Mutating a minibinder against a VapC family toxin

The target is a type II toxin-antitoxin system VapC family toxin from a Dehalococcoidia bacterium.

Target sequence: MQPLKPWCVLDASTAVAWLSDVGDIGIWARRQLVARFPAAPDLVLYETSNALRSLALRDVVTWEQARAMQRELVGAQIATFPFPALATRTWELAPNLTTYDASYVALAELLEAPLITLDQRLARAPGVRCEIVAYAEGV

Starting binder sequence: MKIDTKKDIKEQLKELAEELKKEFPNLTESEVKSLLFREVAEQGLIGKDSIDAIIEIAAEVEKNK

In silico complex, binder last:
Amino acid sequence: MQPLKPWCVLDASTAVAWLSDVGDIGIWARRQLVARFPAAPDLVLYETSNALRSLALRDVVTWEQARAMQRELVGAQIATFPFPALATRTWELAPNLTTYDASYVALAELLEAPLITLDQRLARAPGVRCEIVAYAEGV
Amino acid sequence: MKIDTKKDIKEQLKELAEELKKEFPNLTESEVKSLLFREVAEQGLIGKDSIDAIIEIAAEVEKNK
Repeated sequence: MQPLKPWCVLDASTAVAWLSDVGDIGIWARRQLVARFPAAPDLVLYETSNALRSLALRDVVTWEQARAMQRELVGAQIATFPFPALATRTWELAPNLTTYDASYVALAELLEAPLITLDQRLARAPGVRCEIVAYAEGV
Repeated sequence: MKIDTKKDIKEQLKELAEELKKEFPNLTESEVKSLLFREVAEQGLIGKDSIDAIIEIAAEVEKNK
């Protein structure tokens, strides 16, 4: 049997970098996802699609590029998890994290998998029980 | 193993967990949970019922070692 490919959880920041960033951040994000089986709350699809829309509105990418990236997001087969399965733990984290951030943390805890994020503040959040792999310059 | 959606999903996940333990007797609760989640994800069956079942089944693995 092949070694088990480990789970990871990605948030929208990592998804946007994976889809759109041609520099070091994008290289880092794609490297994280090659090695692992990706999961996220279903929220990731909405947040990432909205971020791609914002890139097009700001002329960072063309609308054609943004549409292609959105199709790639949907086709990536990220394993999405419904909010009701995460709700109790998400609420326990509410004193210190937004519901959006807490949902990613709750899923990473459920799967016993690292949360891959660009948000260094999540790495310092009190009370989380998962590994957080955050992008750092020079990685 | 292909999960038949016309049958009880929890019972089929229990059978899968037992097969995994027979083939790999040293699997931890965490590893059983990870493999079961991967199976339901690959078959498009992630949902509250399958998630709750996997959590319960994995916990039974730890109690029975």

All structures and outcomes here are computed predictions, and none has been tested by experiment.

Design 1 makes L35F, F37V, I46T and I55Y in the starting binder. For this binder, the set is predicted to hinder binding severely. Beforehand, binder Phe37 lies against target Trp7, Phe81, Leu110 and Leu111, and binder Ile46 covers target Ala79, Thr80 and Phe81. Binder Leu35 and Ile55 meet target Leu4 and Leu110, respectively. The variant cannot be placed reliably on the target. Shrinking the central hydrophobic side chains may be responsible, but no mutation is isolated. The starting binder remains the working design.

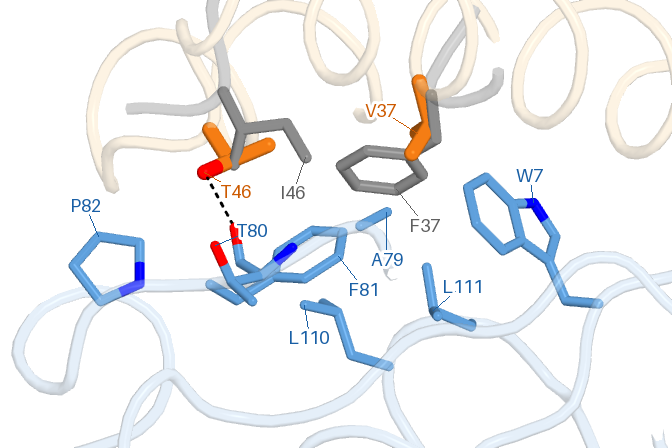
Binder mutations F37V and I46T near target Trp7, Ala79, Phe81 and Leu111, with old side chains gray, new ones orange and target residues blue. Dashes in these pictures mark polar contacts in a single prediction; a bond that most other predictions lack is treated as absent in the text.

Design 2 makes G47S, in the loop between the binder's second and third helices. Predicted annotation for G47S: affinity-enhancing. Serine only grazes target Pro82, as glycine does, while binder Leu35 gains a contact with target Met1. The local contacts do not explain the gain, though serine may make the loop less flexible. G47S joins the working design.

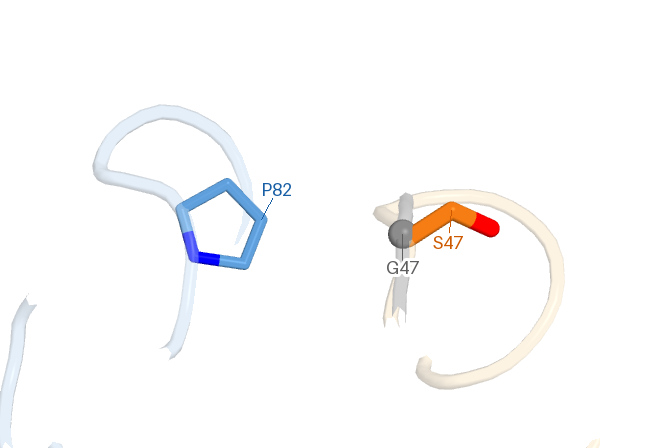
Binder mutation G47S beside target Pro82.

Design 3 combines S30A, F37V, K48R and I51M. If these mutations are made, the binder is predicted to bind the target far worse. Binder Ala30 lacks the hydroxyl that hydrogen-bonds to target Glu112, and binder Val37 falls short of target Leu110. Binder Met51 trades target Pro82 for Leu110, binder Arg48 touches target Pro84 and Ala85, and binder Ile46 loses target Ala79. The new contacts apparently cannot make up for the missing hydrogen bond and aromatic ring.

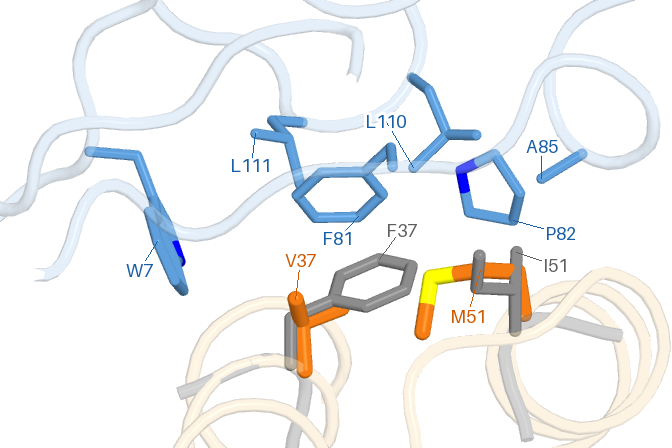
Binder mutations F37V and I51M among target Trp7, Phe81, Ala85 and Leu110.

Design 4 pairs E42Y with I51L. This variant is expected to bind the target much less tightly than the working design. Binder Glu42 skims target Phe37, whereas tyrosine finds no lasting partner. Binder Ile51 spans target Phe81, Pro82 and Ala85, but leucine keeps only Phe81. Elsewhere, binder Lys33 and Ser34 lose backbone hydrogen bonds with the target, and binder Phe37 leaves target Phe81. These scattered losses suggest that the second helix sits differently.

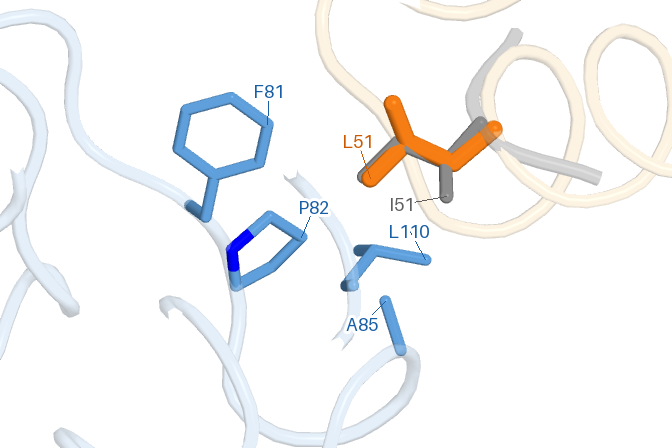
Binder mutation I51L with target Phe81, Pro82, Ala85 and Leu110.

Design 5 makes S30H, F37A, R38K and I46M. The combination is a large predicted loss for binding. It replaces the serine bonded to target Glu112, the arginine resting on target Phe37 and the isoleucine over target Ala79 and Phe81, and it cuts binder Phe37 down to a methyl side chain. No trustworthy complex emerges, so an unfilled hydrophobic patch is only a plausible cause.

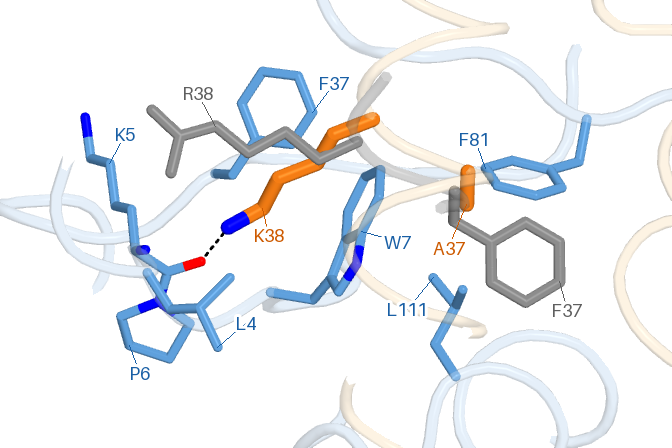
Binder mutations R38K and F37A near target Leu4, Trp7, Phe37 and Phe81.

Design 6 makes E23L, S34E, F37L and E42D. Predicted effect on affinity: strongly detrimental. In the working design, binder Ser34 hydrogen-bonds to target Trp7, which binder Phe37 also touches, while binder Glu23 and Glu42 make little or no contact. The variant's placement is uncertain. A long, charged glutamate may suit the space beside the tryptophan poorly, but the other mutations could contribute.

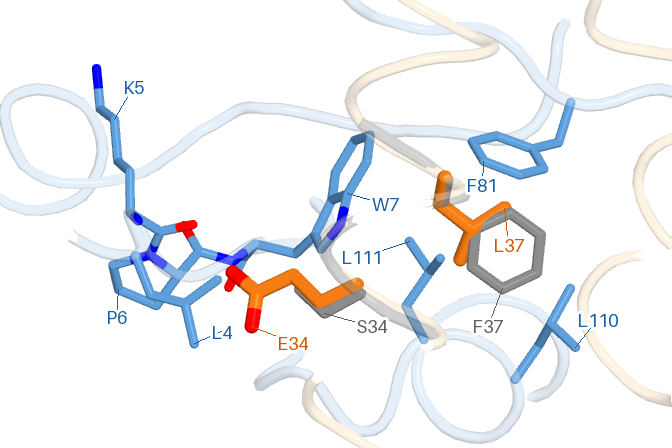
Binder mutations F37L and S34E, laid onto the earlier design's pose, near target Trp7, Phe81, Leu110 and Leu111.

Design 7 pairs S34R with F37V. For this binder, the pair is predicted to hinder binding. Binder Arg34 gives up serine's hydrogen bonds to target Trp7, instead lying along target Trp7 and Leu111 and forming a salt bridge with target Glu112. Binder Val37 again misses target Leu110. Binder Ile51 shifts from target Pro82 to Leu110, binder Arg38 gains target Leu4, and binder Ile46 loses target Ala79. An added salt bridge seems insufficient to offset what is lost.

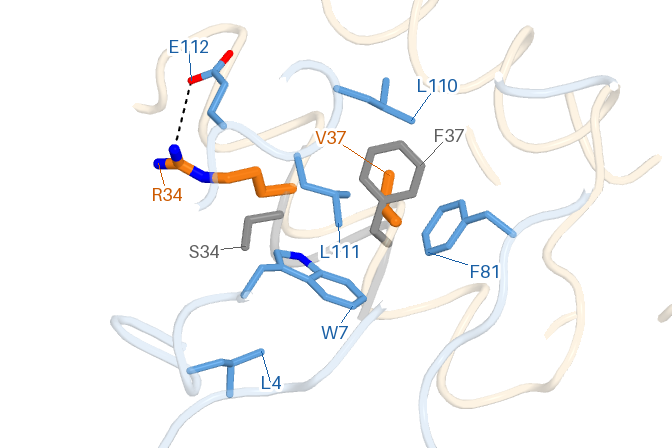
Binder mutations F37V and S34R with target Trp7, Leu110, Leu111 and Glu112.

Design 8 pairs E42L with I51V. If both are made, the binder is predicted to bind the target better. Binder Leu42 settles against target Phe37, which glutamate only brushes. Binder Val51 lets go of target Pro82 but holds Phe81 and Ala85. A nonpolar leucine plausibly suits the aromatic ring better than a carboxylate does, and valine keeps the β-branched shape of isoleucine. Their separate effects are unknown, and both join G47S in the working design.

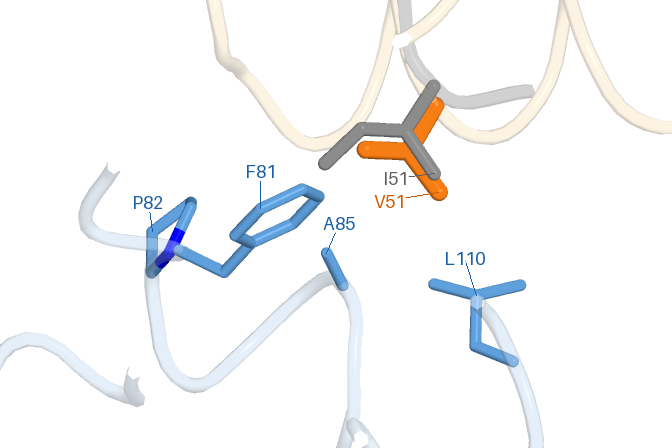
Binder mutation I51V near target Phe81, Pro82, Ala85 and Leu110.

Design 9 makes S30K, S34T, L42M and S47W. This variant is expected to bind less tightly than the working design. Binder Thr34 touches target Leu4 and Trp7 without serine's hydrogen bonds, and binder Met42 does not hold on to target Phe37. Binder Lys30 lies against target Glu112 and bonds to its backbone, while binder Trp47, despite its size, only grazes target Pro82. The losses at binder positions 34 and 42 are the likeliest explanation.

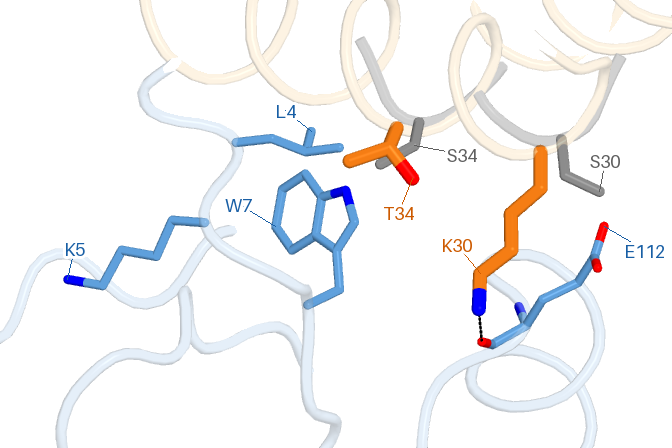
Binder mutations S34T and S30K with target Leu4, Lys5, Trp7 and Glu112.

Design 10 makes F37M alone. The mutation is predicted to be roughly binding-neutral. Binder Met37 keeps target Trp7, Leu110 and Leu111 and loses Phe81. An aromatic ring therefore seems dispensable here when a long hydrophobic side chain takes its place; unlike valine, methionine still reaches target Leu110. The working design keeps phenylalanine.

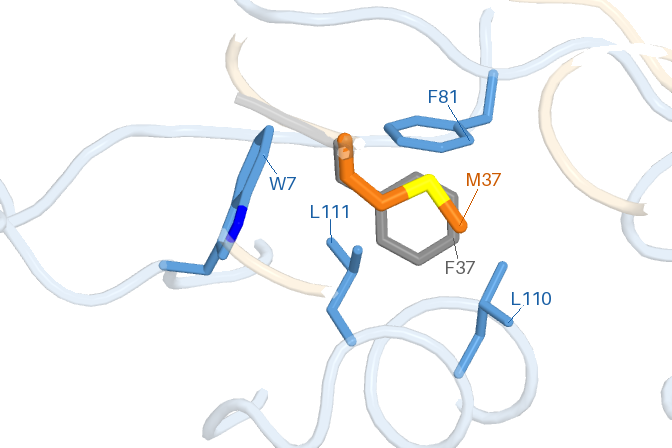
Binder mutation F37M among target Trp7, Phe81, Leu110 and Leu111.

Design 11 pairs R38I with K48D. Computed effect on affinity: strongly detrimental. Before the change, binder Arg38 rests on target Phe37, and binder Lys48 lies across target Pro84 and Ala85. Afterwards, no dependable bound arrangement is found. Both mutations shorten long side chains and make the binder more negative, so either reach or charge could matter.

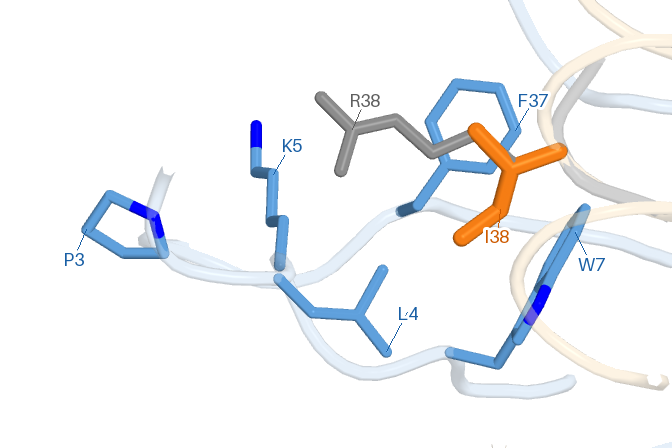
Binder mutation R38I, laid onto the earlier design's pose, near target Leu4, Lys5, Trp7 and Phe37.

Design 12 makes F24M, S30N, R38W and A41V. For this binder, the set is predicted to hinder binding greatly. Binder Trp38 spreads over target Leu4, Trp7 and Phe37, and binder Val41 touches target Ala79 instead of Phe37. Binder Ile46 loses that alanine, and binder Ser34 loses its backbone hydrogen bond with target Trp7. Binder Asn30 still bonds to target Glu112, but binder Met24 hardly reaches target Met1. The added bulk on the second helix may displace neighbouring contacts.

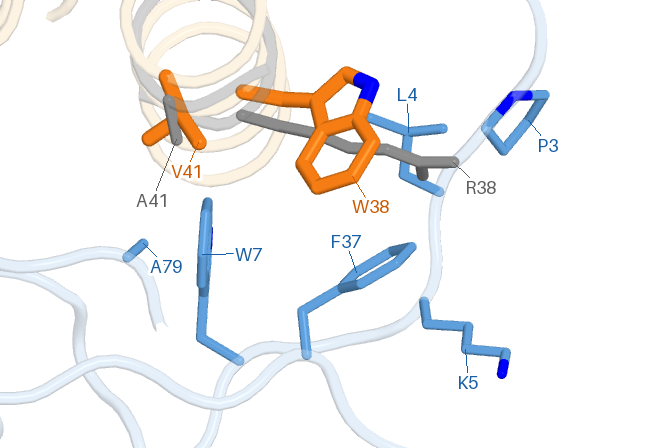
Binder mutations R38W and A41V with target Leu4, Trp7, Phe37 and Ala79.

Design 13 makes I46F alone. With this mutation, the binder is predicted to bind far worse. Binder Ile46 reaches from the loop to target Ala79 and Phe81, and with phenylalanine there the complex has no reliable arrangement. Both residues are hydrophobic, so the likely problem is shape: a broad, rigid ring may not fit where a compact branched chain does.

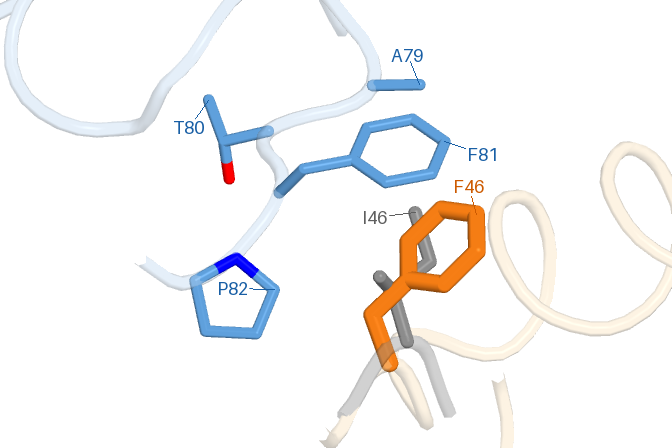
Binder mutation I46F beside target Ala79, Thr80, Phe81 and Pro82.

Design 14 makes E11A, in the binder's first helix. The variant is expected to bind about as well as the working design. Neither glutamate nor alanine makes a persistent contact with the target, which fits the lack of effect. The mutation is not kept.

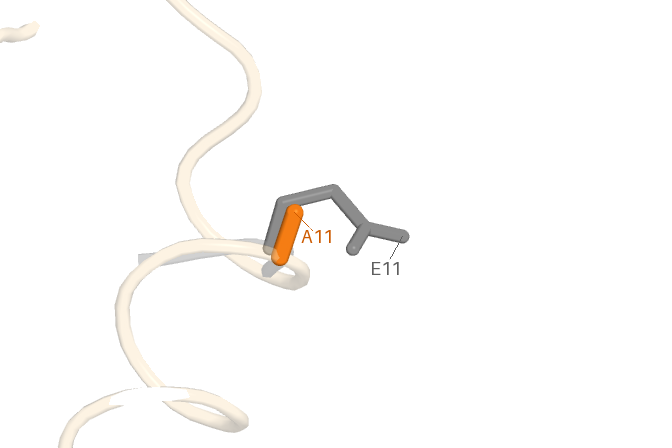
Binder mutation E11A, with no target residue near enough to draw.

Design 15 makes I46L and K48Y along with the reversions S47G and V51I. Together they are a large predicted loss for binding. Binder Leu46 still meets target Ala79 and Phe81, binder Tyr48 still meets target Pro84 and Ala85, and binder Ile51 regains target Pro82, which binder Gly47 only brushes. These contacts do not explain the drop. Undoing mutations from earlier gains may contribute, as may the altered branching at binder position 46.

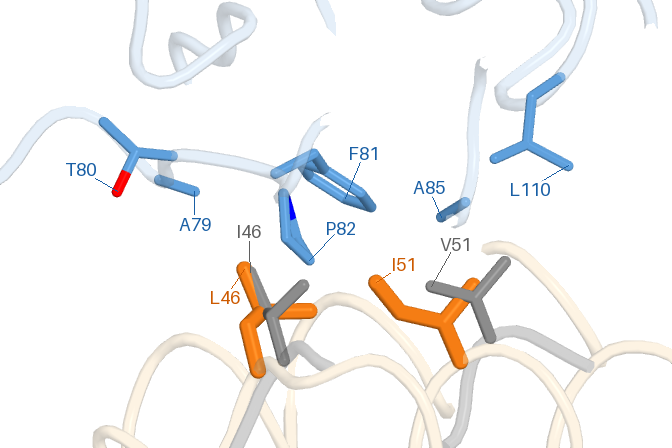
Binder mutations V51I and I46L near target Ala79, Phe81, Pro82 and Ala85.

Design 16 makes K21L, F37M, R38Q and V40I. Predicted effect on affinity: beneficial. Binder Gln38 keeps arginine's contact with target Phe37, adds target Trp7 and hydrogen-bonds to the backbone of target Lys5. Binder Met37 again gives up target Phe81, and binder Ser34 loses its backbone hydrogen bond with target Trp7, though its side chain stays bonded. Since F37M alone is about neutral, the glutamine amide is an appealing explanation. However, binder positions 21 and 40, which have no stable target contact before or after, could act through the fold. All four mutations enter the working design.

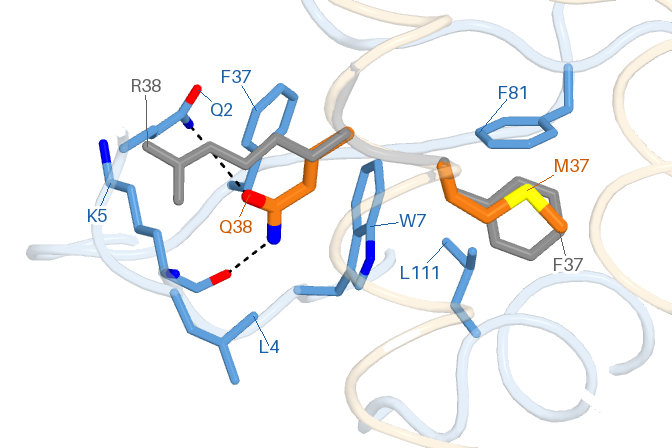
Binder mutations F37M and R38Q with target Lys5, Trp7, Phe37, Phe81 and Leu111.

Design 17 pairs A41Y with I55F. For this binder, the pair is predicted to hinder binding severely. Binder Tyr41 keeps target Phe37, extends to target Gln77 and Ala79, and hydrogen-bonds to that glutamine's backbone. Binder Phe55 stays on target Leu110, now joined by binder Val51. However, binder Lys33 loses its hydrogen bond to target Leu110, binder Leu42 leaves target Phe37, and binder Ile46 leaves target Ala79. The larger rings appear to disturb the surrounding fit.

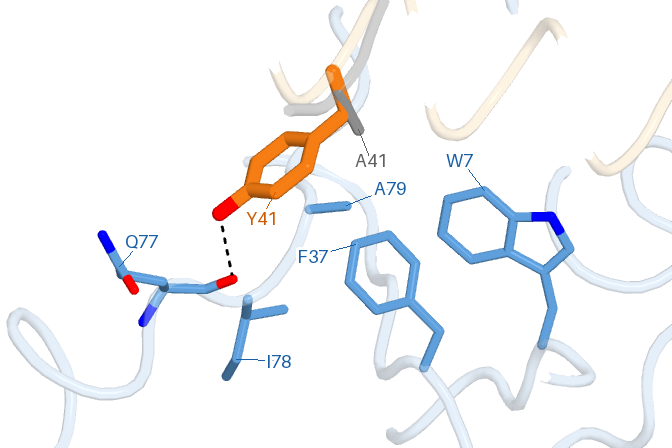
Binder mutation A41Y near target Trp7, Phe37, Gln77 and Ala79.

Design 18 makes K33E alone. If it is made, the binder is expected to bind far worse. Binder Lys33 forms a salt bridge with target Glu112 and a hydrogen bond to the backbone of target Leu110. The variant yields no credible placement. Glutamate would face a like charge and cannot replace lysine as a hydrogen-bond donor, which probably accounts for the loss.

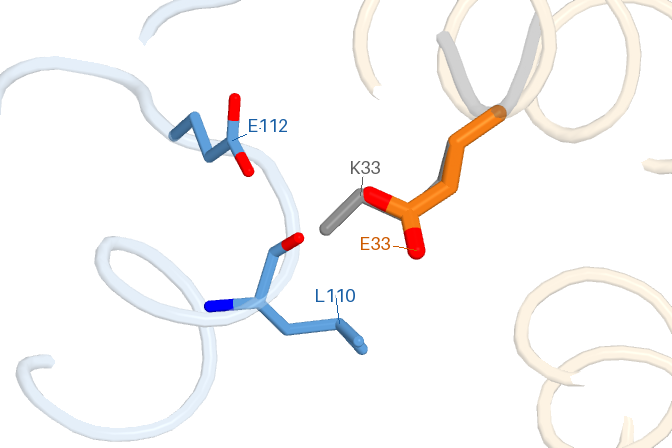
Binder mutation K33E, laid onto the earlier design's pose, beside target Leu110 and Glu112.

Design 19 pairs K33Q with S34N. This variant is predicted to bind much less tightly than the working design. Binder Gln33 lacks the charge that pairs with target Glu112, and binder Asn34 replaces the small hydroxyl bonded to target Trp7. The modelled complex is too uncertain to show new contacts. Removing the positive charge may be harmful even without reversing it, although S34N could share the responsibility.

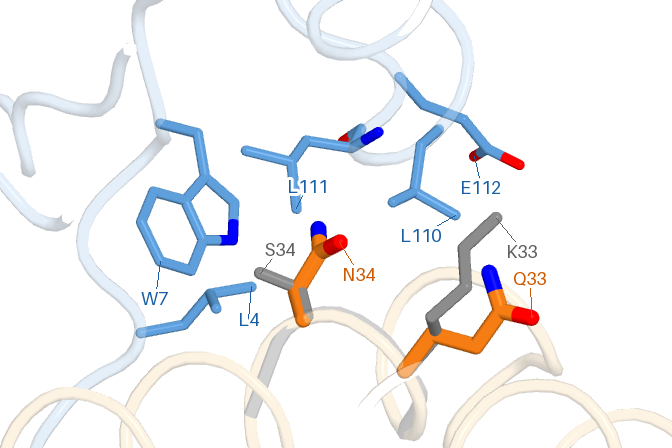
Binder mutations K33Q and S34N, laid onto the earlier design's pose, near target Trp7, Leu110 and Glu112.

The best design overall is design 16, which carries K21L, F37M, R38Q, V40I, E42L, G47S and I51V. It is predicted to bind far better than the starting binder, and its interface is modelled with confidence.

Final binder sequence: MKIDTKKDIKEQLKELAEELLKEFPNLTESEVKSLLMQEIALQGLISKDSVDAIIEIAAEVEKNK

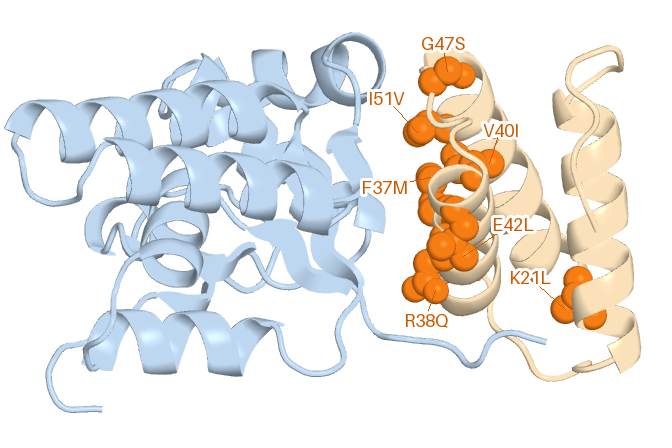
The whole final complex, with the target pale blue, the binder pale orange and the side chains that differ from the start as orange spheres.

The predictions favor a binder that covers this target's hydrophobic surface with closely fitting side chains. Binder position 37 does best with phenylalanine or methionine against target Trp7, Leu110 and Leu111. Isoleucine is favored at binder position 46, over target Ala79 and Phe81. Binder Leu42, on target Phe37, and binder Val51, on target Phe81 and Ala85, are favored as a pair. Binder Leu35, Ala41, Lys48 and Ile55 complete the packing, though none is tested alone.

Among the polar positions, the predictions most clearly favor binder Lys33, facing target Glu112 and the Leu110 backbone. The best design also keeps binder Ser30 and Ser34 for hydrogen bonds to target Glu112 and Trp7, and uses binder Gln38 to reach the backbone of target Lys5. Serine is preferred to glycine at binder loop position 47, despite making little contact.

On the binder, the predictions argue against a negative charge at position 33 and phenylalanine at position 46. With less certainty, because these mutations come in groups, they also disfavor alanine, valine or leucine at 37, larger replacements for Ser34, and bulky rings at 38, 41, 42 or 55. A larger side chain often adds contacts of its own while its neighbours lose theirs, and predicted binding falls.